# A minibinder for a Haloarculaceae acyl-CoA thioesterase

The target was an acyl-CoA thioesterase from Haloarculaceae.

Target sequence: MFDDTEFRYETELQVRVRDLDHMGHVNNAMYATYMEQARTDYFGDVLNVGLDDLEMAVVSSHIEFKRQVRYGGGLTVQVRVPQLGRTSFPLEYRFLDDGEAAATARTVQVSLDSENDTACPLPDLWRMSIVEHEDLSEEDGTVAES

Starting binder sequence: SDDDSTIRIPKVFNLDGVEIEVTVEKNKETGTPVVDIRALSGGYSNVFKVFSEYELTFDLDDDFEISLTKKQ

This is the structural model for those sequences.
């Protein structure tokens, strides 16, 4: 998944000894934590939106593990938004261990109106910043009028 | 014999009124694990709490055992 995909955003992840299983490899369950960190980093760096202002819910997560990661290697994650919906959007992740793909993933997030516990349209600032950063086409970056 | 390396094993968890479905299978071509997690029901705020408060663990070598453990 994503072998020939262009990613414009990359951040480093800290692999800790406590992240390892008894075989000395990164526990596969830790990738949920790594995706959460990567998502937070993306919004902070790309949109200048802090954790307290991220009103969203993750509603699905899909991950493919390609190879085991050992302690001591560099682990980085590339993140992109391939398209934007009205209230939801996917994030795509490619995890690299010393430049080699270790895992790939996709999450779907929904923008929240936390007062009513309902989905709401993506904030205009989010849409504009993501469209600019990802260089999205008009079709991928705008909501069709209905 | 058939190639059984692509086996889907769904498991549903109920956490504080939120239903989470976890599916684990192997990619037919690569043999690598593929994990899909989705919320089936519950309010959005409850879904967020589950994803933030619980850690998913699984073992592909041990009959694809899947568990959710509250984060420390």
């Amino acid at each position: 998944m994503f072998d020939d995909t262009e990613f414009r955003y990359e951040t480093e992840l800290q692999v800790r000894v406590r992240d390892l299983d008894h075989m000395g490899h990164v526990n596969n369950a830790m990738y949920a934590t790594y995706m959460e960190q990567a998502r937070t980093d993306y919004f902070g760096d790309v949109l200048n939106v802090g954790l307290d202002d991220l009103e969203m819910a993750v509603v699905s997560s899909h991950i493919e593990f390609k190879r085991q990661v050992r302690y001591g290697g560099g682990l980085t994650v590339q993140v992109r938004v391939p398209q934007l919906g009205r209230t939801s959007f996917p994030l795509e992740y490619r995890f690299l261990d010393d430049g080699e793909a270790a895992a790939t993933a996709r999450t779907v997030q929904v923008s929240l109106d936390s007062e009513n516990d309902t989905a709401c349209p993506l904030p205009d600032l989010w849409r504009m910043s993501i469209v600019e950063h990802e260089d999205l086409s008009e079709e991928d970056g705008t909501v069709a009028e209905s | 014999s058939d190639d059984d390396s692509t086996i889907r094993i769904p498991k549903v968890f109920n956490l504080d009124g939120v239903e989470i479905e976890v599916t684990v299978e192997k990619n037919k071509e690569t043999g690598t694990p593929v994990v899909d997690i989705r919320a089936l029901s519950g309010g959005y705020s409850n879904v967020f709490k589950v994803f933030s408060e619980y850690e998913l663990t699984f073992d592909l070598d041990d009959d694809f055992e899947i568990s959710l453990t509250k984060k420390q």

All structures were computed, and each effect was inferred by comparing predicted interfaces rather than measured.

## The binder's third strand and the residues leading into it

The binder bearing R38E was predicted to engage the target far less tightly than the baseline, which at this stage was the starting design. Binder Arg38, on the third strand, had only grazed target Val59 and Ser60, yet with glutamate there the complex could not be modelled reliably. So faint a contact did not explain the loss, although added negative charge may have been unwelcome against an acidic target.

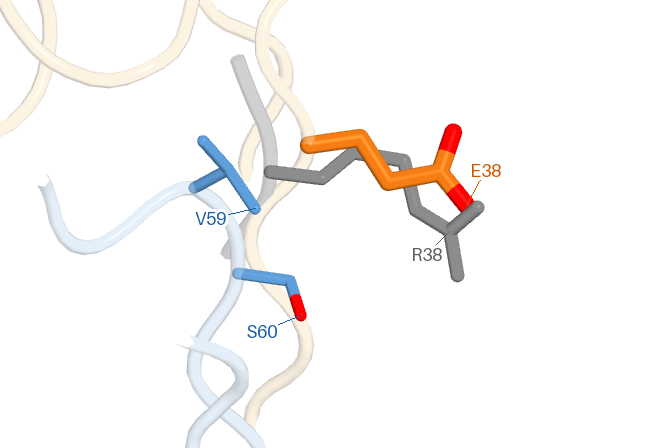
R38E near target Val59 and Ser60, overlaid on the earlier pose, with the old side chain gray, the new one orange and target residues blue. Throughout, dashed lines are the polar contacts of just the one model drawn; the text follows the consensus of the predictions, so the two can differ.

In this binder, I37N sharply reduced predicted binding. Binder Ile37 had shared a backbone hydrogen bond with target Ser61 and rested against that residue, whereas the asparagine candidate found no dependable placement. Isoleucine, branched at its beta carbon, favors an extended backbone more than asparagine does, so the mutation may have unsettled the strand.

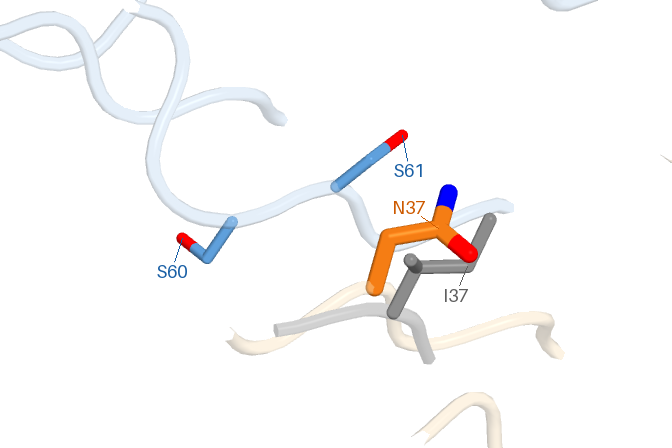
I37N beside target Ser60 and Ser61, overlaid on the earlier pose.

The sequence containing N27I bound the target more loosely in the prediction. Binder Asn27, on the second strand, had made only glancing contact with target Glu64, and the candidate's position on the target was uncertain. A hydrocarbon side chain is a poor neighbor for a carboxylate, which may have contributed.

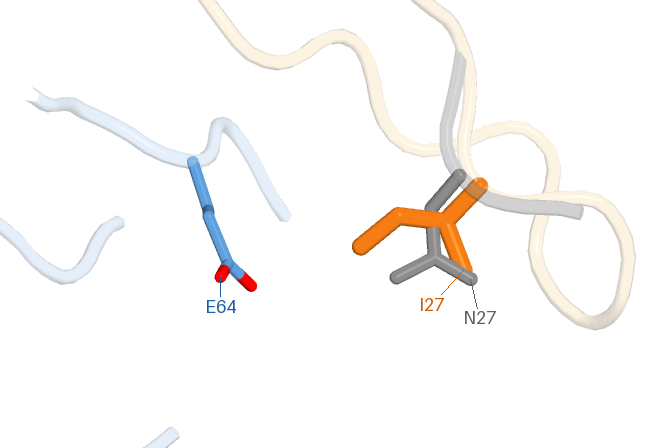
N27I near target Glu64.

Against the target, the V35R form was computed to perform far worse than the baseline. Binder Val35 had paired its backbone with target Ile63 and laid its side chain against target Phe65. No trustworthy arrangement emerged with arginine, whose long, charged side chain probably fitted badly where a compact nonpolar one had met the aromatic ring.

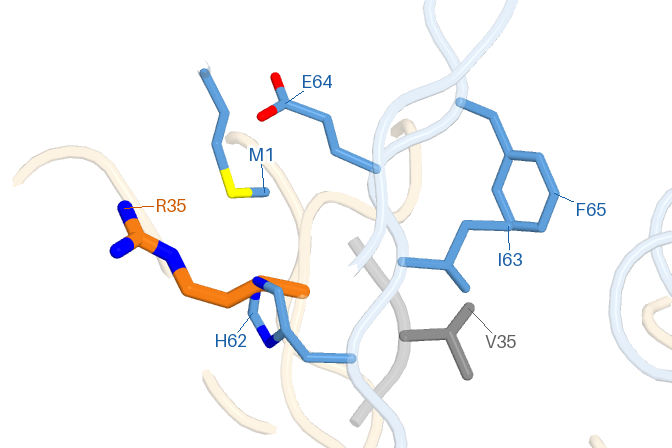
V35R among target Met1, His62, Ile63, Glu64 and Phe65, overlaid on the earlier pose.

The T30I variant, modelled in complex with the target, was seemingly a weaker binder. Binder Thr30 lay in the loop before the third strand and just brushed target Glu64, while the isoleucine candidate could not be placed with confidence. As at binder position 27, losing a polar group near that glutamate may have mattered, though the contact was too slight to establish a cause.

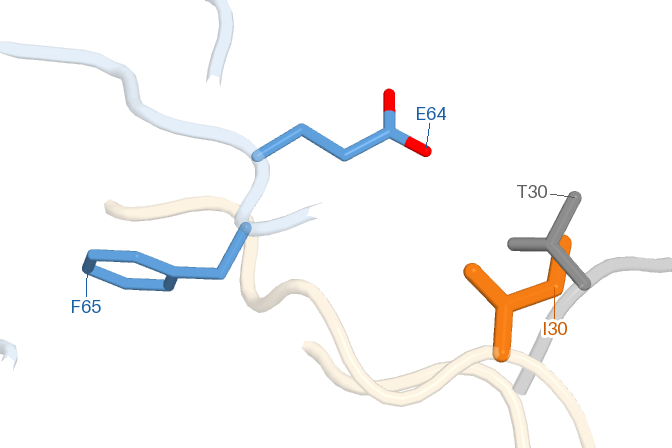
T30I near target Glu64 and Phe65, overlaid on the earlier pose.

The binder bearing R38A was expected to hold the target less tightly than the baseline. Alanine removed most of the side chain that had skimmed target Val59 and Ser60, and the binding geometry became uncertain. The penalty was smaller than with glutamate, suggesting that losing arginine carried one cost and introducing an acid another.

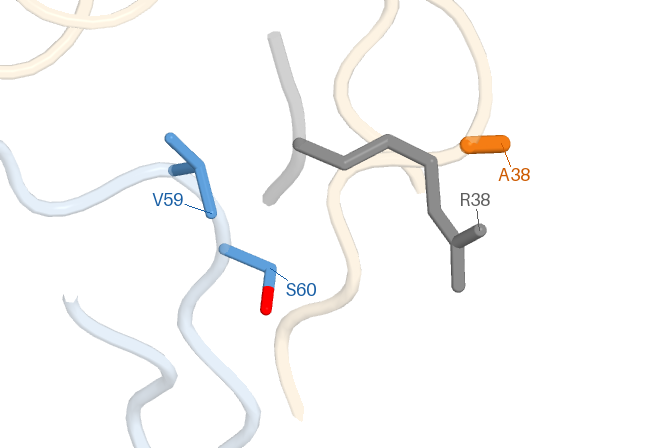
R38A near target Val59 and Ser60, overlaid on the earlier pose.

D36P greatly reduced computed binding. Binder Asp36 had scarcely reached target Ser61 and His62, but it sat between Val35 and Ile37, whose backbones both bonded to the target. The proline candidate yielded no credible complex. Proline lacks an amide hydrogen and restricts backbone rotation, so it probably distorted the middle of the paired strand.

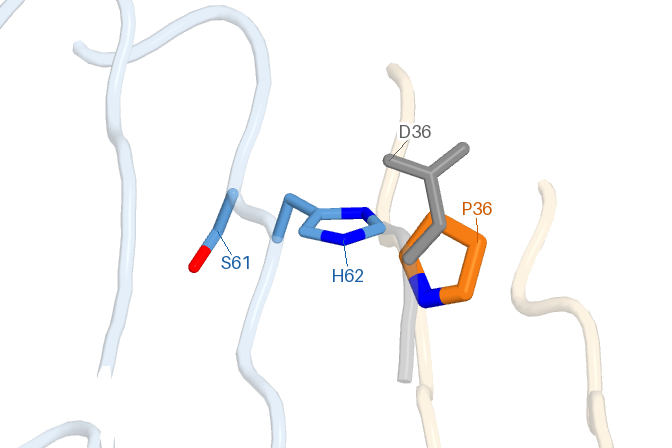
D36P beside target Ser61 and His62, overlaid on the earlier pose.

The sequence containing P33L was predicted to bind the target much more tightly, and it became the baseline. Binder Pro33, early in the third strand, had made a backbone hydrogen bond with target Phe65 and nestled against it, and leucine did both as well. Elsewhere, binder Asp36 settled against target His62, while binder Thr32 lost contact with target Lys66.

Since position 33 kept the same partner, the contacts alone did not account for so large a gain. Leucine restored a backbone amide hydrogen and offered a larger nonpolar side chain, so it may have allowed more regular strand pairing and a closer fit to the phenyl ring.

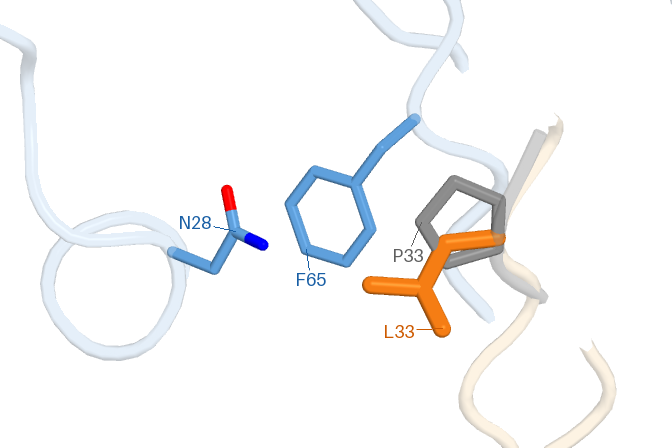
P33L with target Asn28 and Phe65.

Against the target, the R38M form performed worse in the model than the new baseline. With Leu33 in place, binder Arg38 had lain against target Ser60. Methionine only grazed Val59 and Ser60, and the contact between binder Asp36 and target His62 disappeared. A long but slender side chain apparently did not cover this part of the target strand well enough.

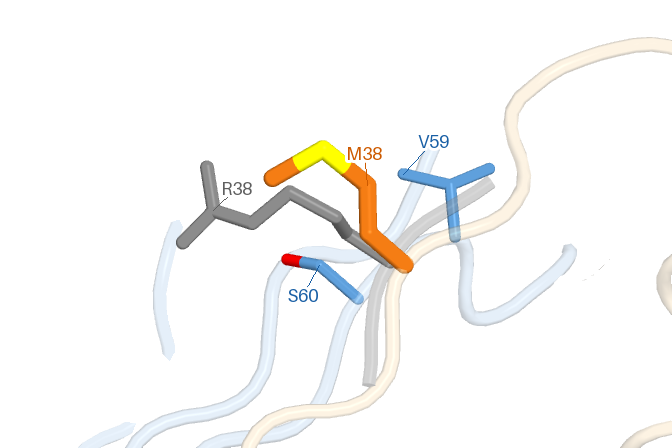
R38M near target Val59 and Ser60.

## The helix beside target Ala57

The F48R variant, modelled with the target, appeared to be a stronger binder, and the mutation was carried forward alongside P33L. Phe48, in the binder's helix, had leaned on target Ala57. Arginine preserved that contact and added hydrogen bonds to the backbone of target Leu54 and Met56. The gain probably came from its dual character: the aliphatic stem could stand in for the ring, while the guanidinium tip could donate to backbone carbonyls, which phenylalanine's side chain could not.

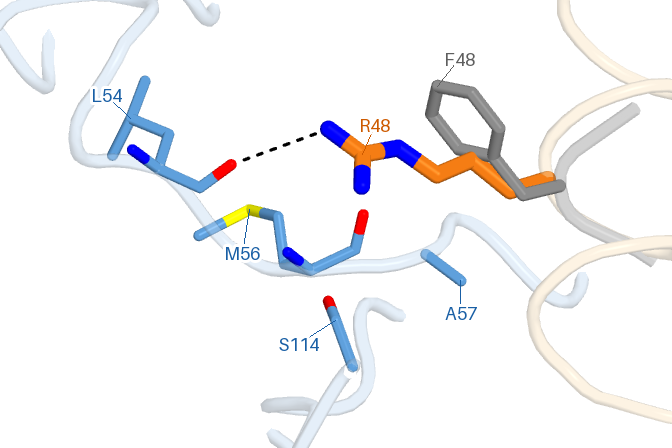
F48R with target Leu54, Met56, Ala57 and Ser114.

## The strand opposite target Val59 to His62

The binder bearing I37N, now alongside Leu33 and Arg48, was predicted to engage the target far less tightly than the baseline. This time asparagine retained the backbone hydrogen bond that isoleucine had made with target Ser61, and binder Lys71 gained a salt bridge with target Glu36. These contacts did not explain the loss. Its recurrence in a second background suggested that isoleucine supported the strand's shape or the binder's own packing.

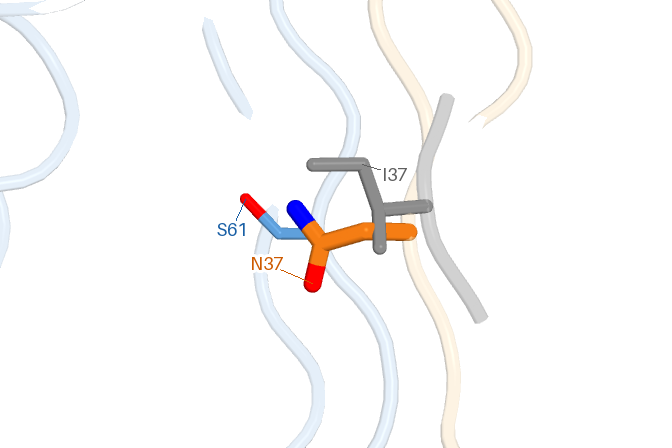
I37N beside target Ser61.

In this binder, A39D severely reduced predicted binding. Binder Ala39, toward the far end of the third strand, had formed a backbone hydrogen bond with target Val59, and with aspartate the binder could no longer be positioned reliably. Aspartate is a poor strand former, and a carboxylate would be costly to bury near a nonpolar valine, so either property could have been responsible.

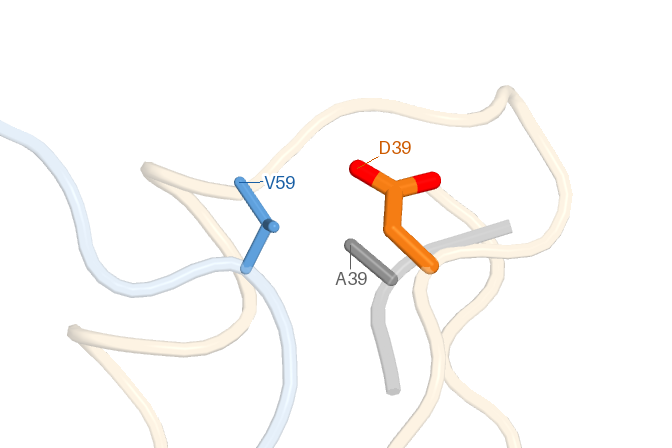
A39D beside target Val59, overlaid on the earlier pose.

The sequence containing D36E bound the target with essentially unchanged tightness in the prediction, and the baseline kept aspartate. Binder Asp36 had by then formed a hydrogen bond with target His62. The longer glutamate lay against the histidine instead, and binder Arg38 lost its contact with target Ser60. The hydrogen bond thus seemed dispensable, consistent with proline having done its harm through the backbone.

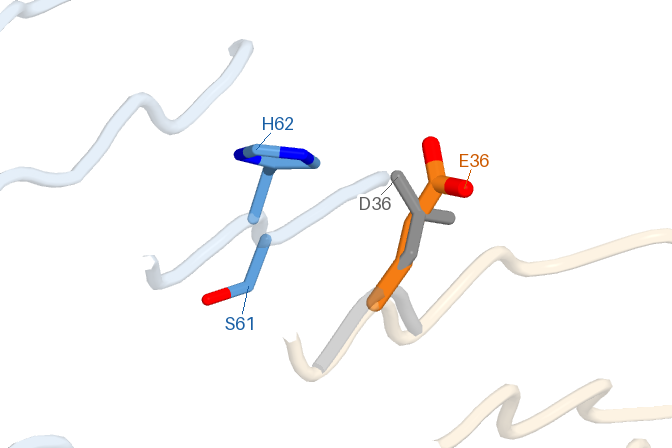
D36E beside target Ser61 and His62.

Against the target, the R38F form was computed to perform on a par with the baseline, and it was not adopted. Phenylalanine rested on target Ser60 as arginine had, although binder Val34 lost its contact with target His62. Positive charge therefore appeared unnecessary at binder position 38. Arginine and phenylalanine both end in a broad, flat group that glutamate, alanine and methionine lack, so coverage of Ser60 may have been what counted, though these candidates came from different baselines.

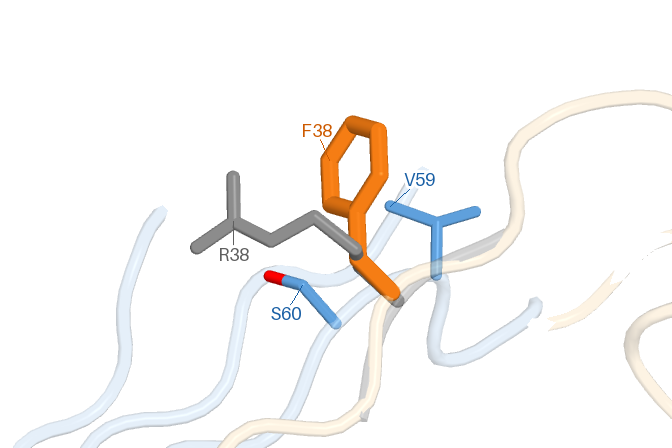
R38F near target Val59 and Ser60.

## The helix and adjoining loop near target Asp117

The Y44M variant was seemingly a much weaker binder when modelled with the target. Tyr44, in the binder's helix, had spread across target Val59, Val110, Leu112, Asp117, Thr118 and Ala119. Methionine still reached Leu112, Asp117 and Thr118 but lost Val59, Val110 and Ala119, and binder Arg38 also came away from target Ser60. The broad aromatic side chain had apparently bridged a largely nonpolar patch that a narrow, flexible one could only partly fill.

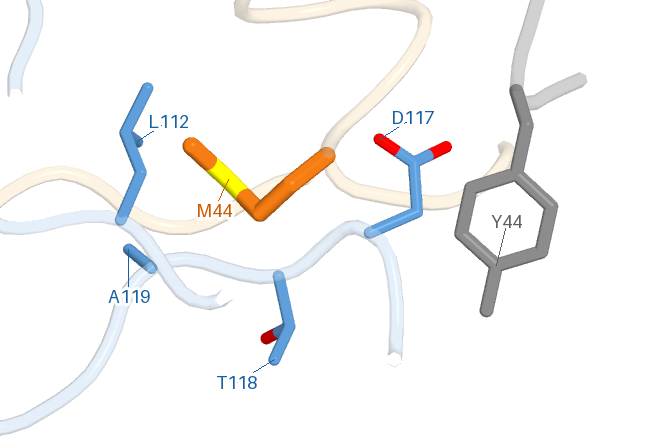
Y44M with target Leu112, Asp117, Thr118 and Ala119, the earlier binder overlaid on the new pose.

The binder bearing G43V was predicted to engage the target about as tightly as the baseline, which retained glycine. Binder position 43, in the loop just before the helix, made only marginal contact with target Asp117 as either residue. The added bulk apparently met neither a pocket to fill nor an obstacle.

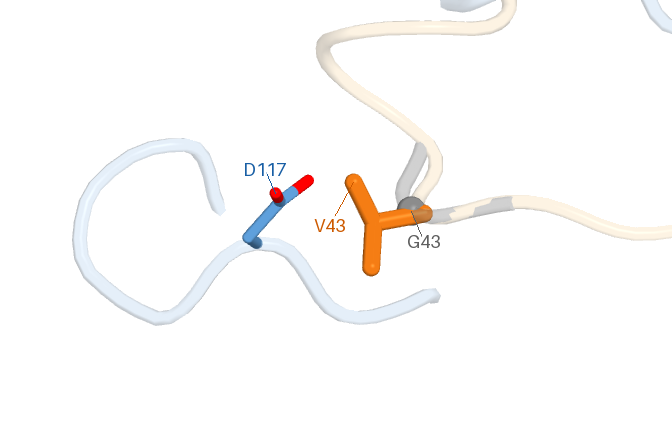
G43V near target Asp117.

## The assembled interface

The best design combined P33L and F48R. It had a confidently modelled interface and was predicted to bind far better than the starting design.

Final binder sequence: SDDDSTIRIPKVFNLDGVEIEVTVEKNKETGTLVVDIRALSGGYSNVRKVFSEYELTFDLDDDFEISLTKKQ

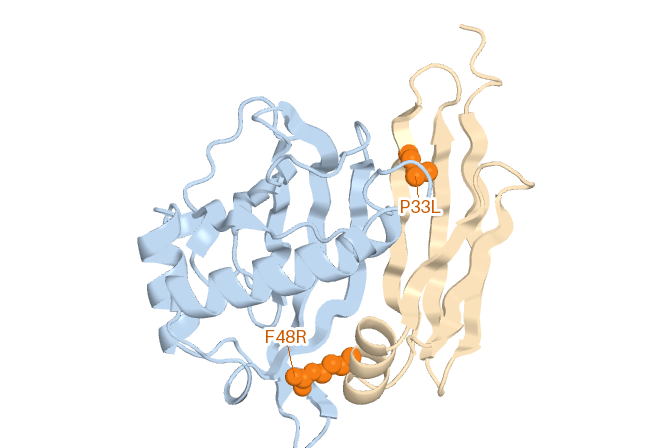
The whole final complex, with the target pale blue, the binder pale orange and the side chains that differ from the start as orange spheres.

The predictions favored a regular binder strand running along the target's own, with the backbones of binder Leu33, Val35, Ile37 and Ala39 bonded to target Phe65, Ile63, Ser61 and Val59, respectively. The preferred side chains were leucine over proline at binder position 33, a compact nonpolar residue at 35, isoleucine over asparagine at 37 and alanine over aspartate at 39. Position 36 accepted either acid beside target His62, and position 38 did best with a large, flat-ended side chain over target Ser60.

In the binder's helix, the models favored a broad aromatic at position 44, spanning target Val59, Val110, Leu112 and Ala119, and arginine at 48, covering target Ala57 while bonding to the backbone of Leu54 and Met56. Binder Ser45 also bonded to target Asp117, and binder Val47 and Phe51 rested on target Val59, though none of these was varied.

The predictions disfavored proline in the pairing strand, charged replacements at binder positions 35 and 39, and glutamate, alanine or methionine at 38. They also went against methionine at 44 and against isoleucine in place of the polar residues at 27 and 30, near target Glu64.